This is a 65-residue minibinder designed against a DUF721 domain-containing protein from Pseudomonadota.

Target sequence: MKKLSSQIDISILEKAKILEMITKYMTKYTNSQTIYFACNISDSILILGATNSSNLNSARNYQREILKDVNSEFSSLLNKEVKKIKFKIIKDPYI

Starting binder sequence: NEEEEIEEQIRQARETVERMKREGKSKEEIEDFLDLILRILKRMASSSKLKKKVVNAIYEMFKSL

The two are predicted to dock like this:
């Protein structure tokens, strides 16, 4: 089925910068450890990667807080509210 | 699907590089963009096949500078 996909409302450069800023911001929840990564934003959904299932489960427990903070800090840059966070496992975030 | 999204992001990255060249951005500025996009797209890609596609495409853009 073909349908209009959500277009990126902001340039790929701006999107990439914001994803990196979110990744750095997530260290506030982890005593400065980089264990959560902003992988993508599409259709008002933020995809957060976690390095293992324990870290992923911890982030789920704070999901509402993370969503609120991301919108407070970044929604104006995105020109859009993030409505949902989805989580995935990233085994090798640096490769 | 993921592969289509990654390919679209690669196309947008290439278009962005060409726009930066037309705007007179420095080689360093374009390289900084490519470094950032490489990191982001590698994280977006979930398989080694897609990661290789990203790496190859971005490195071709580096070589074109």
């Amino acid at each position: 089925m073909k349908k209009l996909s959500s277009q990126i409302d902001i340039s790929i450069l701006e999107k990439a910068k914001i994803l990196e800023m979110i990744t750095k911001y997530m260290t506030k929840y982890t005593n400065s450890q980089t264990i959560y990564f902003a992988c993508n934003i599409s259709d008002s959904i933020l995809i957060l990667g976690a390095t293992n299932s324990s870290n992923l489960n911890s982030a789920r427990n704070y999901q509402r807080e993370i969503l609120k903070d991301v919108n407070s800090e970044f929604s104006s840059l995105l020109n859009k509210e993030v409505k949902k966070i989805k989580f995935k496992i990233i085994k090798d975030p640096y490769i | 699907n993921e592969e289509e999204e990654i390919e679209e992001q690669i196309r947008q990255a290439r278009e962005t590089v060409e726009r930066m060249k037309r705007e007179g951005k420095s080689k360093e500025e374009i390289e900084d963009f490519l470094d950032l996009i490489l990191r982001i797209l590698k994280r977006m890609a979930s398989s080694s096949k897609l990661k290789k596609k990203v790496v190859n495409a971005i490195y071709e853009m580096f070589k074109s500078l």

Every structure here, and every change in binding, is a computed prediction of how well each variant's interface holds together; nothing has been measured.

## Tyrosine at position 9

Gln9 sits on the binder's first helix, where it makes only slight contact with the target's Ile12 and Lys15. The edit is tyrosine in place of Gln9. What might a larger, aromatic side chain do here?

The candidate ranks higher than the starting design and becomes the parent. Tyr9 packs on the target's Ile8, Ile12 and Lys15 and hydrogen-bonds to Lys15. Nearby, the binder's Glu5 gains a salt bridge with Lys15, and the Gln12 side chain gains a hydrogen bond to the backbone of Ile12. Leu36 gives up its packing on Lys17. Tyrosine probably suits this spot because its ring can cover greasy residues while its hydroxyl bonds to a polar one.

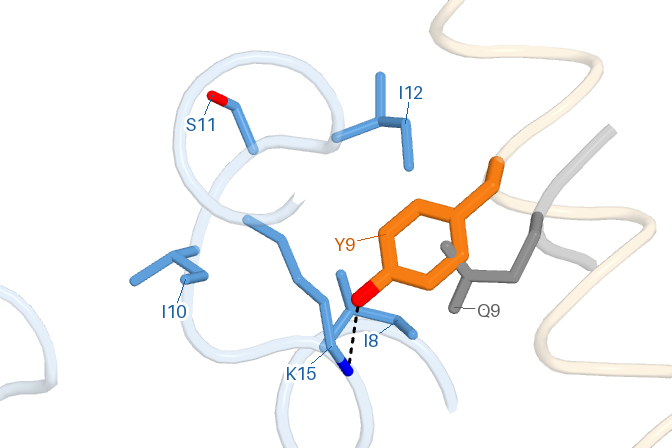
Tyrosine in place of Gln9, with the old side chain in gray, the new one in orange and target residues including Ile8, Ile12 and Lys15 in blue. Throughout, dashed lines are the polar contacts of just the one model drawn; the discussion ignores those that don't recur across predictions.

## Valine at position 33

Phe33, on the binder's second helix, packs on the target's Leu13. The edit is valine in place of Phe33, which stays hydrophobic but loses the ring. Does the interface miss the bulk?

It does not: the modelled interface improves, and Val33 is carried forward with Tyr9. Val33 still packs on Leu13, the same contact as before, so the contacts alone do not explain the gain.

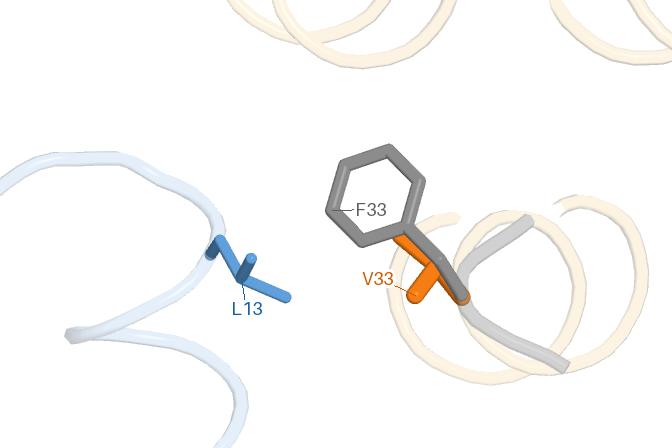
Valine in place of Phe33, beside the target's Leu13.

## Isoleucine at position 12

Gln12 lies on helix 1 against the target's Ile12. It packs on that residue, and its side chain hydrogen-bonds to the backbone there. The edit is isoleucine in place of Gln12. Would a greasy side chain be a better match for a greasy neighbour?

The candidate ranks far lower, and the parent stays. The model no longer settles on a reliable placement for the binder, so no new contacts can be read. A likely reason is that isoleucine's side chain cannot form the hydrogen bond that glutamine made.

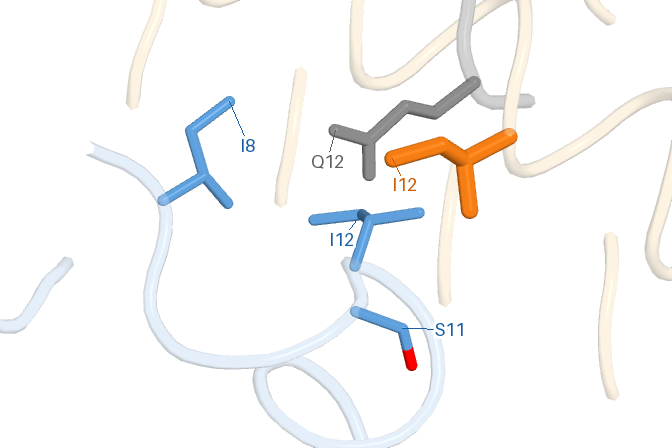
Isoleucine in place of Gln12, near the target's Ile8, Ser11 and Ile12.

## Alanine at position 36, isoleucine at position 43

Two helix 2 residues change together: alanine in place of Leu36 and isoleucine in place of Arg43. Leu36 packs on the target's Ala16, Lys17 and Glu20. Arg43 forms a salt bridge with Glu20, packs on Phe37 and Cys39, and hydrogen-bonds through its backbone to Lys88. Can smaller or greasier side chains stand in?

The modelled interface deteriorates sharply, and both edits are dropped. Ala36 has no lasting contact with the target, and Ile43 keeps only its packing on Cys39. Glu8 now packs on Ile8 and Ile37 on Leu13, but Gln12 no longer packs on Ile12. The lost salt bridge and lost bulk may both matter; the pair cannot say which weighs more.

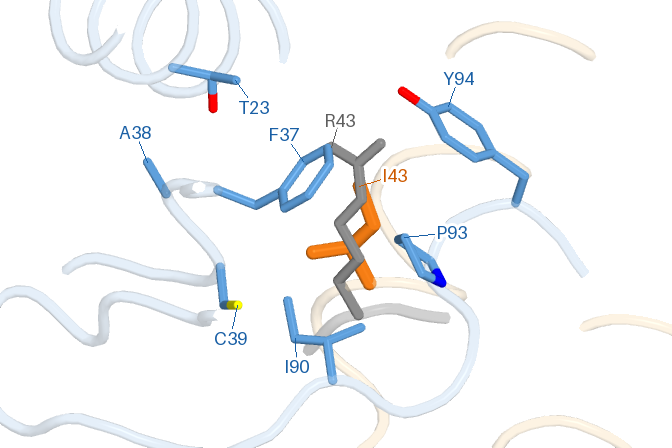
Isoleucine in place of Arg43, among target residues including Phe37, Cys39 and Ile90.

## Leucine at position 13, tryptophan at position 37

The edits are leucine in place of Ala13, on helix 1, and tryptophan in place of Ile37, on helix 2. Ala13 has slight contact with the target's Ile12, while Ile37 packs on it. Is more bulk around Ile12 an advantage?

This candidate ranks far lower than the parent, which is kept. Trp37 actually gains contacts, packing on Ile12 and Ala16 and hydrogen-bonding to the backbone of Ile12, while Leu13 touches Ile12 as lightly as alanine did. Elsewhere, Gln12 loses its hydrogen bond to the Ile12 backbone, and Met44 its packing on Lys15. Perhaps the added size crowds out Gln12, but neither edit is tested alone.

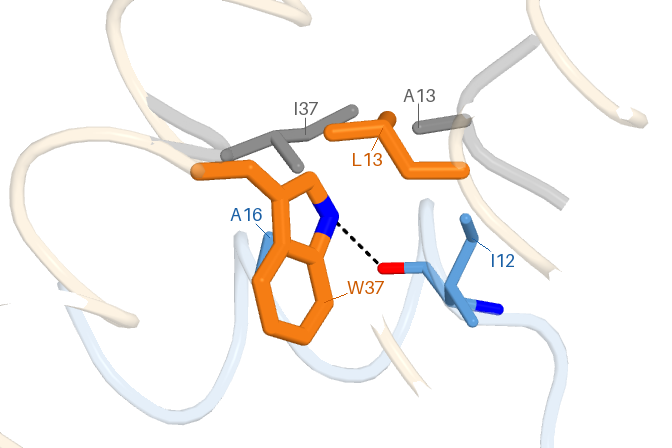
Tryptophan in place of Ile37 and leucine in place of Ala13, near the target's Ile12 and Ala16.

## Tryptophan at position 5

Glu5, on helix 1, forms a salt bridge with the target's Lys15. The edit is tryptophan in place of Glu5. Is losing a charge pair worth gaining a large aromatic surface?

The result is level with the parent, so the edit is not carried forward. Trp5 packs on the target's Ile8, as does the binder's Glu8, and the salt bridge is gone. That bridge seems to add little to the predicted binding.

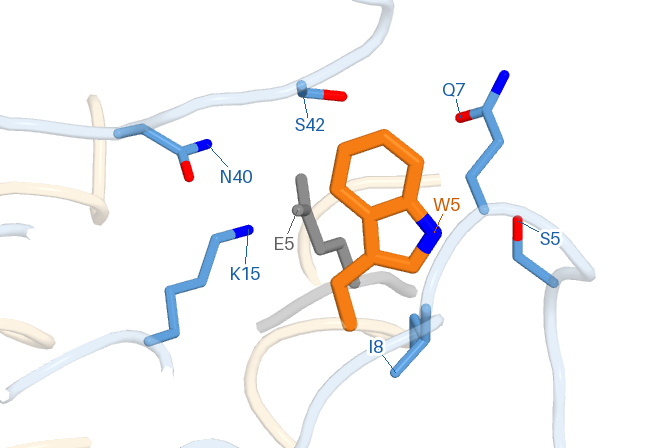
Tryptophan in place of Glu5, near target residues including Ile8, Lys15 and Asn40.

## Threonine at position 36, tyrosine at position 43

Leu36 and Arg43 change together again, now to threonine in place of Leu36 and tyrosine in place of Arg43. The parent's contacts are as before: Leu36 on Ala16, Lys17 and Glu20; Arg43 on Glu20, Phe37, Cys39 and Lys88. Could two side chains with hydroxyl groups serve instead?

Far lower in rank, the candidate is set aside. The model finds no placement it can trust, so neither new residue has contacts to report. Neither tyrosine nor threonine carries a charge to pair with Glu20, which may contribute, though the two edits cannot be separated.

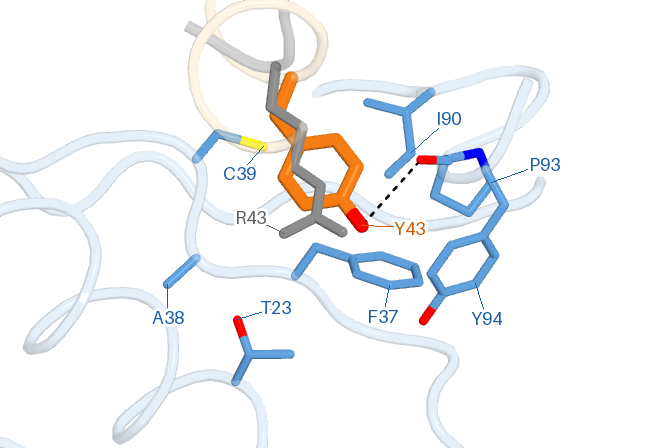
Tyrosine in place of Arg43, among target residues including Phe37, Cys39 and Pro93.

## Alanine at position 42, threonine at position 43

Here the edits are alanine in place of Lys42 and threonine in place of Arg43, neighbours on helix 2. Lys42 packs on the target's Ile95, and its side chain hydrogen-bonds to the backbone there. Arg43 has the same contacts as in the previous parent. What happens when both positive charges go?

The candidate holds even with the parent, which stays in place. Ala42 packs on Tyr94. Thr43 loses the salt bridge with Glu20 but still packs on Cys39, keeps its backbone hydrogen bond to Lys88, and gains a side-chain hydrogen bond to the backbone of Pro93. Met44 stops packing on Lys15. The new bond to Pro93 may offset some of the losses.

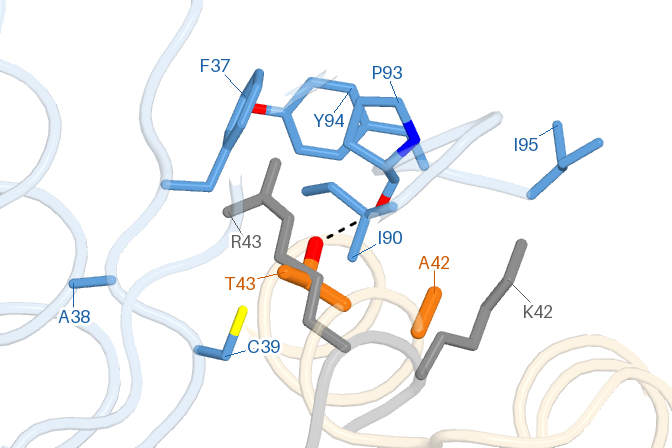
Threonine in place of Arg43 and alanine in place of Lys42, near target residues including Cys39, Pro93 and Ile95.

## Arginine at position 42, glutamate at position 48

Lys42 bonds to the backbone of the target's Ile95 and packs on that residue; Ser48, on helix 3, has no lasting contact with the target. The edits are arginine in place of Lys42 and glutamate in place of Ser48. Does keeping the charge at one position while adding one at the other change anything?

The modelled interface improves, and both edits join the parent. Yet Arg42 makes the same contacts as lysine did, and Glu48 still has none that last. The contacts do not explain the gain or show which edit brings it.

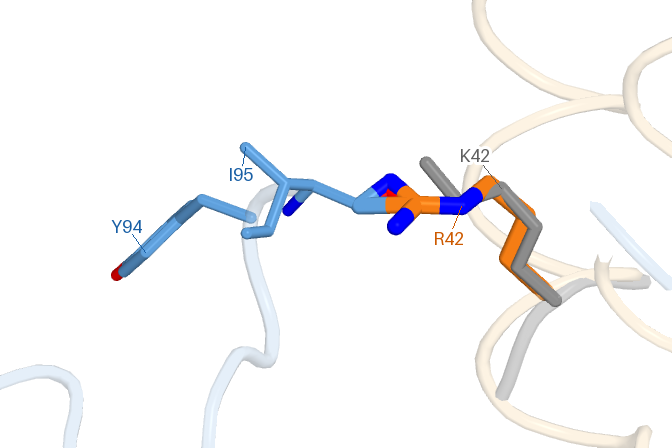
Arginine in place of Lys42, near the target's Tyr94 and Ile95.

## Methionine at position 4, histidine at position 41

Glu4, on helix 1, has slight contact with the target's Lys2, and Leu41, on helix 2, packs on Ile12. The edits are methionine in place of Glu4 and histidine in place of Leu41. Can the interface accept this exchange of polar and greasy character?

A large drop in rank follows, and the parent is unchanged. No dependable placement emerges, so the new contacts are unknown. Histidine is more polar than leucine and may be a poor partner for Ile12, but methionine's share is untested.

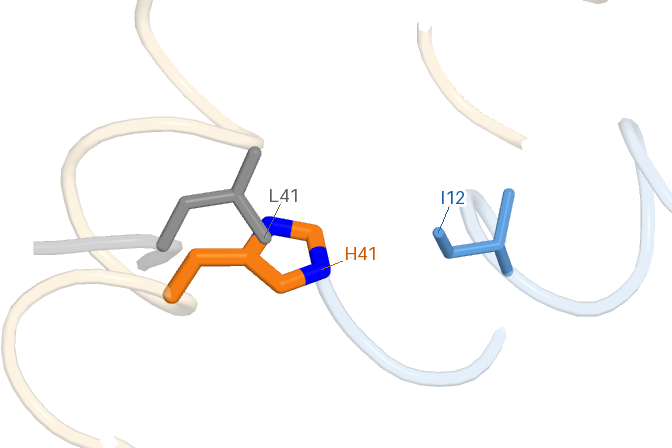
Histidine in place of Leu41, beside the target's Ile12.

## Methionine at position 9

Tyr9 packs on the target's Ile12 and Lys15 and hydrogen-bonds to Lys15. The edit is methionine in place of Tyr9, which keeps a sizeable greasy side chain but has no ring or hydroxyl. Is packing enough?

The candidate ranks lower, so Tyr9 remains. Met9 still packs on Ile12 and Lys15, but the hydrogen bond disappears, and Leu41 loses its packing on Ile12. The missing hydroxyl is a likely part of the cost.

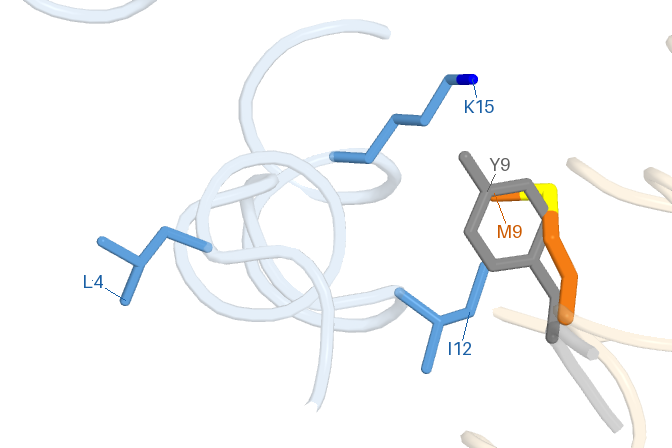
Methionine in place of Tyr9, near the target's Leu4, Ile12 and Lys15.

## Lysine at position 38, threonine at position 40

Both edits are on helix 2: lysine in place of Leu38, which has no lasting contact with the target, and threonine in place of Ile40, which packs on Ala16 and Leu19. What follows when two greasy residues turn polar?

The candidate ranks higher, and both edits are carried forward. Lys38 just reaches the target's Ile95, and Thr40 keeps Ala16 but loses Leu19. The Arg42 side chain gains a hydrogen bond to the backbone of Asp92, which may help, though the edits' separate effects are unknown.

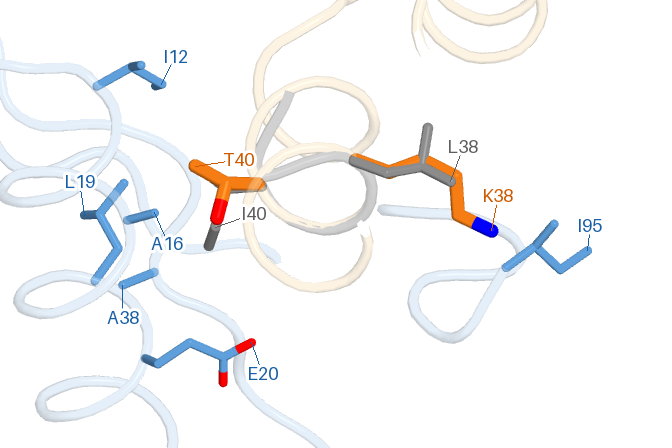
Threonine in place of Ile40 and lysine in place of Leu38, near target residues including Ala16, Leu19 and Ile95.

## Isoleucine at position 36, valine at position 43

Leu36 packs on the target's Ala16 and Glu20. Arg43 now does more than before: besides its salt bridge with Glu20 and its backbone bond to Lys88, it packs on Phe37, Cys39 and Ile90, and its side chain bonds to the backbone of Pro93. The edits are isoleucine in place of Leu36 and valine in place of Arg43. Will two branched, greasy residues hold the site?

The modelled interface deteriorates, and the parent stays. The binder shifts on the target. Ile36 packs on Ala16, Leu19 and Glu20; Val43 packs on Cys39 and Lys88 and keeps the backbone bond to Lys88. Arg39 moves onto Phe37 and Cys39, and Thr40 bonds to the Cys39 backbone. In exchange, Tyr9 loses its bond to Lys15, Gln12 its bond to the Ile12 backbone, and Arg39 its salt bridge with Glu20. Valine cannot replace arginine's polar contacts, which may contribute to the decline.

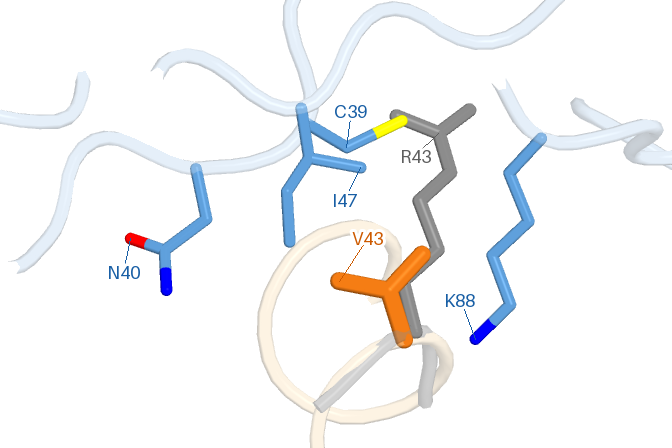
Valine in place of Arg43, with the old binder laid onto the new pose, near the target's Cys39, Asn40, Ile47 and Lys88.

## Asparagine at position 43

Arg43 is now changed alone, with the same parent contacts as in the previous question. The edit is asparagine in place of Arg43. Is a short, uncharged polar side chain sufficient?

Again the candidate ranks lower, and Arg43 is retained. Asn43 packs on Ile90 and keeps the backbone bond to Lys88, but it loses the salt bridge with Glu20, the bond to the Pro93 backbone, and the packing on Phe37 and Cys39. Asparagine is probably too small to cover what arginine does.

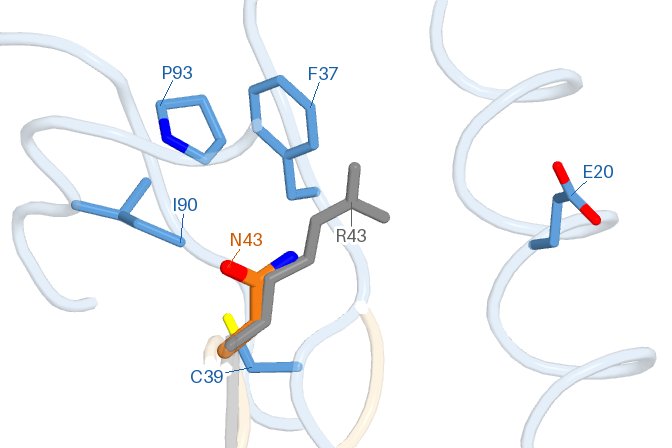
Asparagine in place of Arg43, near target residues including Glu20, Phe37, Cys39 and Pro93.

## Methionine at position 5

Glu5 still forms its salt bridge with the target's Lys15. The edit is methionine in place of Glu5. Does a flexible greasy residue fare differently from the tryptophan tried earlier?

No real difference from the parent appears, and the edit is not kept. Met5 makes only slight contact with Asn40, and Val33 no longer packs on Leu13. As with tryptophan, losing the salt bridge has little predicted cost.

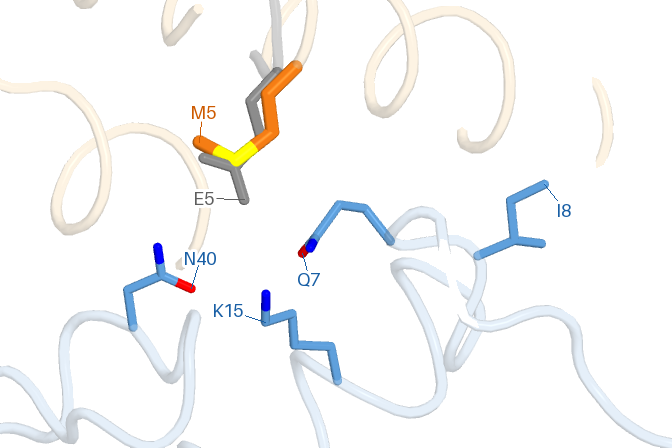
Methionine in place of Glu5, near the target's Gln7, Ile8, Lys15 and Asn40.

## Arginine at position 4

Glu4, near the start of helix 1, has no lasting contact with the target in this parent. The edit is arginine in place of Glu4, a reversal of charge. Does it matter?

Hardly: the candidate matches the parent, which remains. Arg4 has no lasting contact either, which fits the flat result.

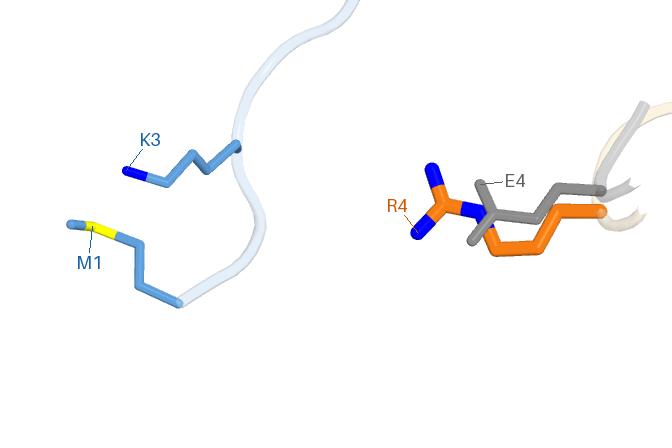
Arginine in place of Glu4, near the target's Met1 and Lys3.

## Glutamine at position 9, leucine at position 42

Tyr9 packs on the target's Ile8, Ile12 and Lys15 and hydrogen-bonds to Lys15. Arg42 packs on Ile95, and its side chain bonds to the backbone of Asp92. The edits are glutamine in place of Tyr9, restoring the original residue, and leucine in place of Arg42. How much do these two side chains contribute?

The pair ranks lower, and the parent stands. Gln9 packs only on Ile12, while Leu42 keeps Ile95 but loses the bond to Asp92. Leu41 also stops packing on Ile12. Both positions lose a polar contact, a plausible cause, though the edits are not separated.

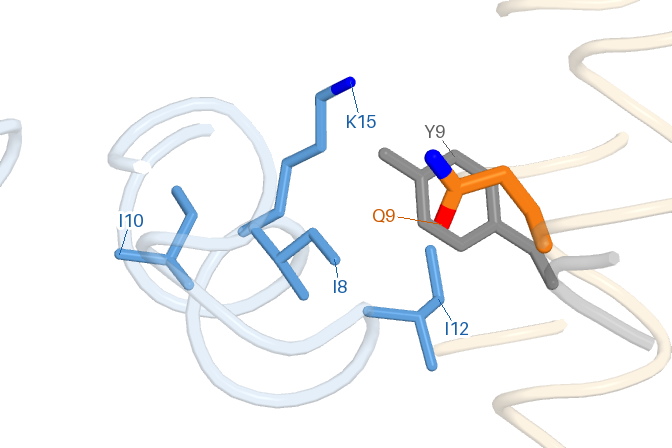
Glutamine in place of Tyr9, near the target's Ile8, Ile10, Ile12 and Lys15.

## What this target wants from a binder

The best design is the parent that emerged with Lys38 and Thr40. It also carries Tyr9, Val33, Arg42 and Glu48, and it ranks far higher than the starting design.

Final binder sequence: NEEEEIEEYIRQARETVERMKREGKSKEEIEDVLDLIKRTLRRMASSEKLKKKVVNAIYEMFKSL

On helix 1, the predictions favor tyrosine at position 9, where it covers Ile8, Ile12 and Lys15 and bonds to Lys15; methionine alone ranks lower, as does glutamine when paired with another edit. Position 12 favors glutamine, which packs on the target's Ile12 and bonds to its backbone, and isoleucine is a poor substitute. Positions 4 and 5 look forgiving: arginine at 4, and tryptophan or methionine at 5, change little.

On helix 2, position 43 favors a long, charged arginine that reaches Glu20, the Pro93 backbone and the strand residues Phe37 and Cys39. Asparagine alone ranks lower. Isoleucine, tyrosine and valine also fail to help, but always alongside a change at position 36, so leucine's own value there is unproven. Threonine at 43, paired with alanine at 42, holds level, so arginine is favored rather than essential. At position 42, arginine appears in the best design and can bond to the Asp92 backbone, though it was never tested alone. Valine suits position 33, against Leu13.

The predictions advise against giving up polar side chains that bond to the target's backbone, and against adding bulk near Ile12 on the assumption that more contact is better. Histidine at 41 is also suspect, though it was tried only with a second edit.

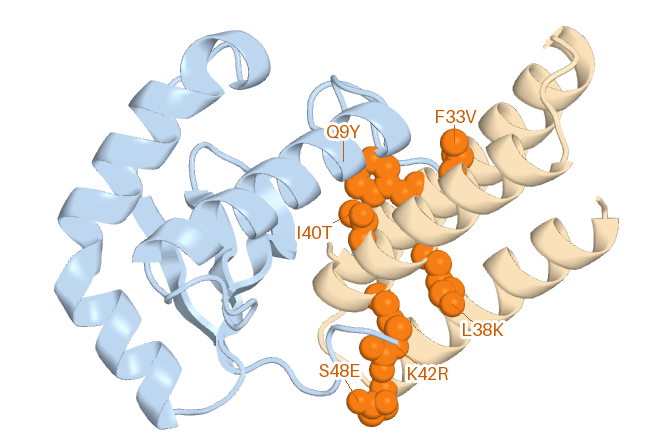
The whole final complex, with the target in pale blue, the binder in pale orange and the side chains that differ from the start as orange spheres.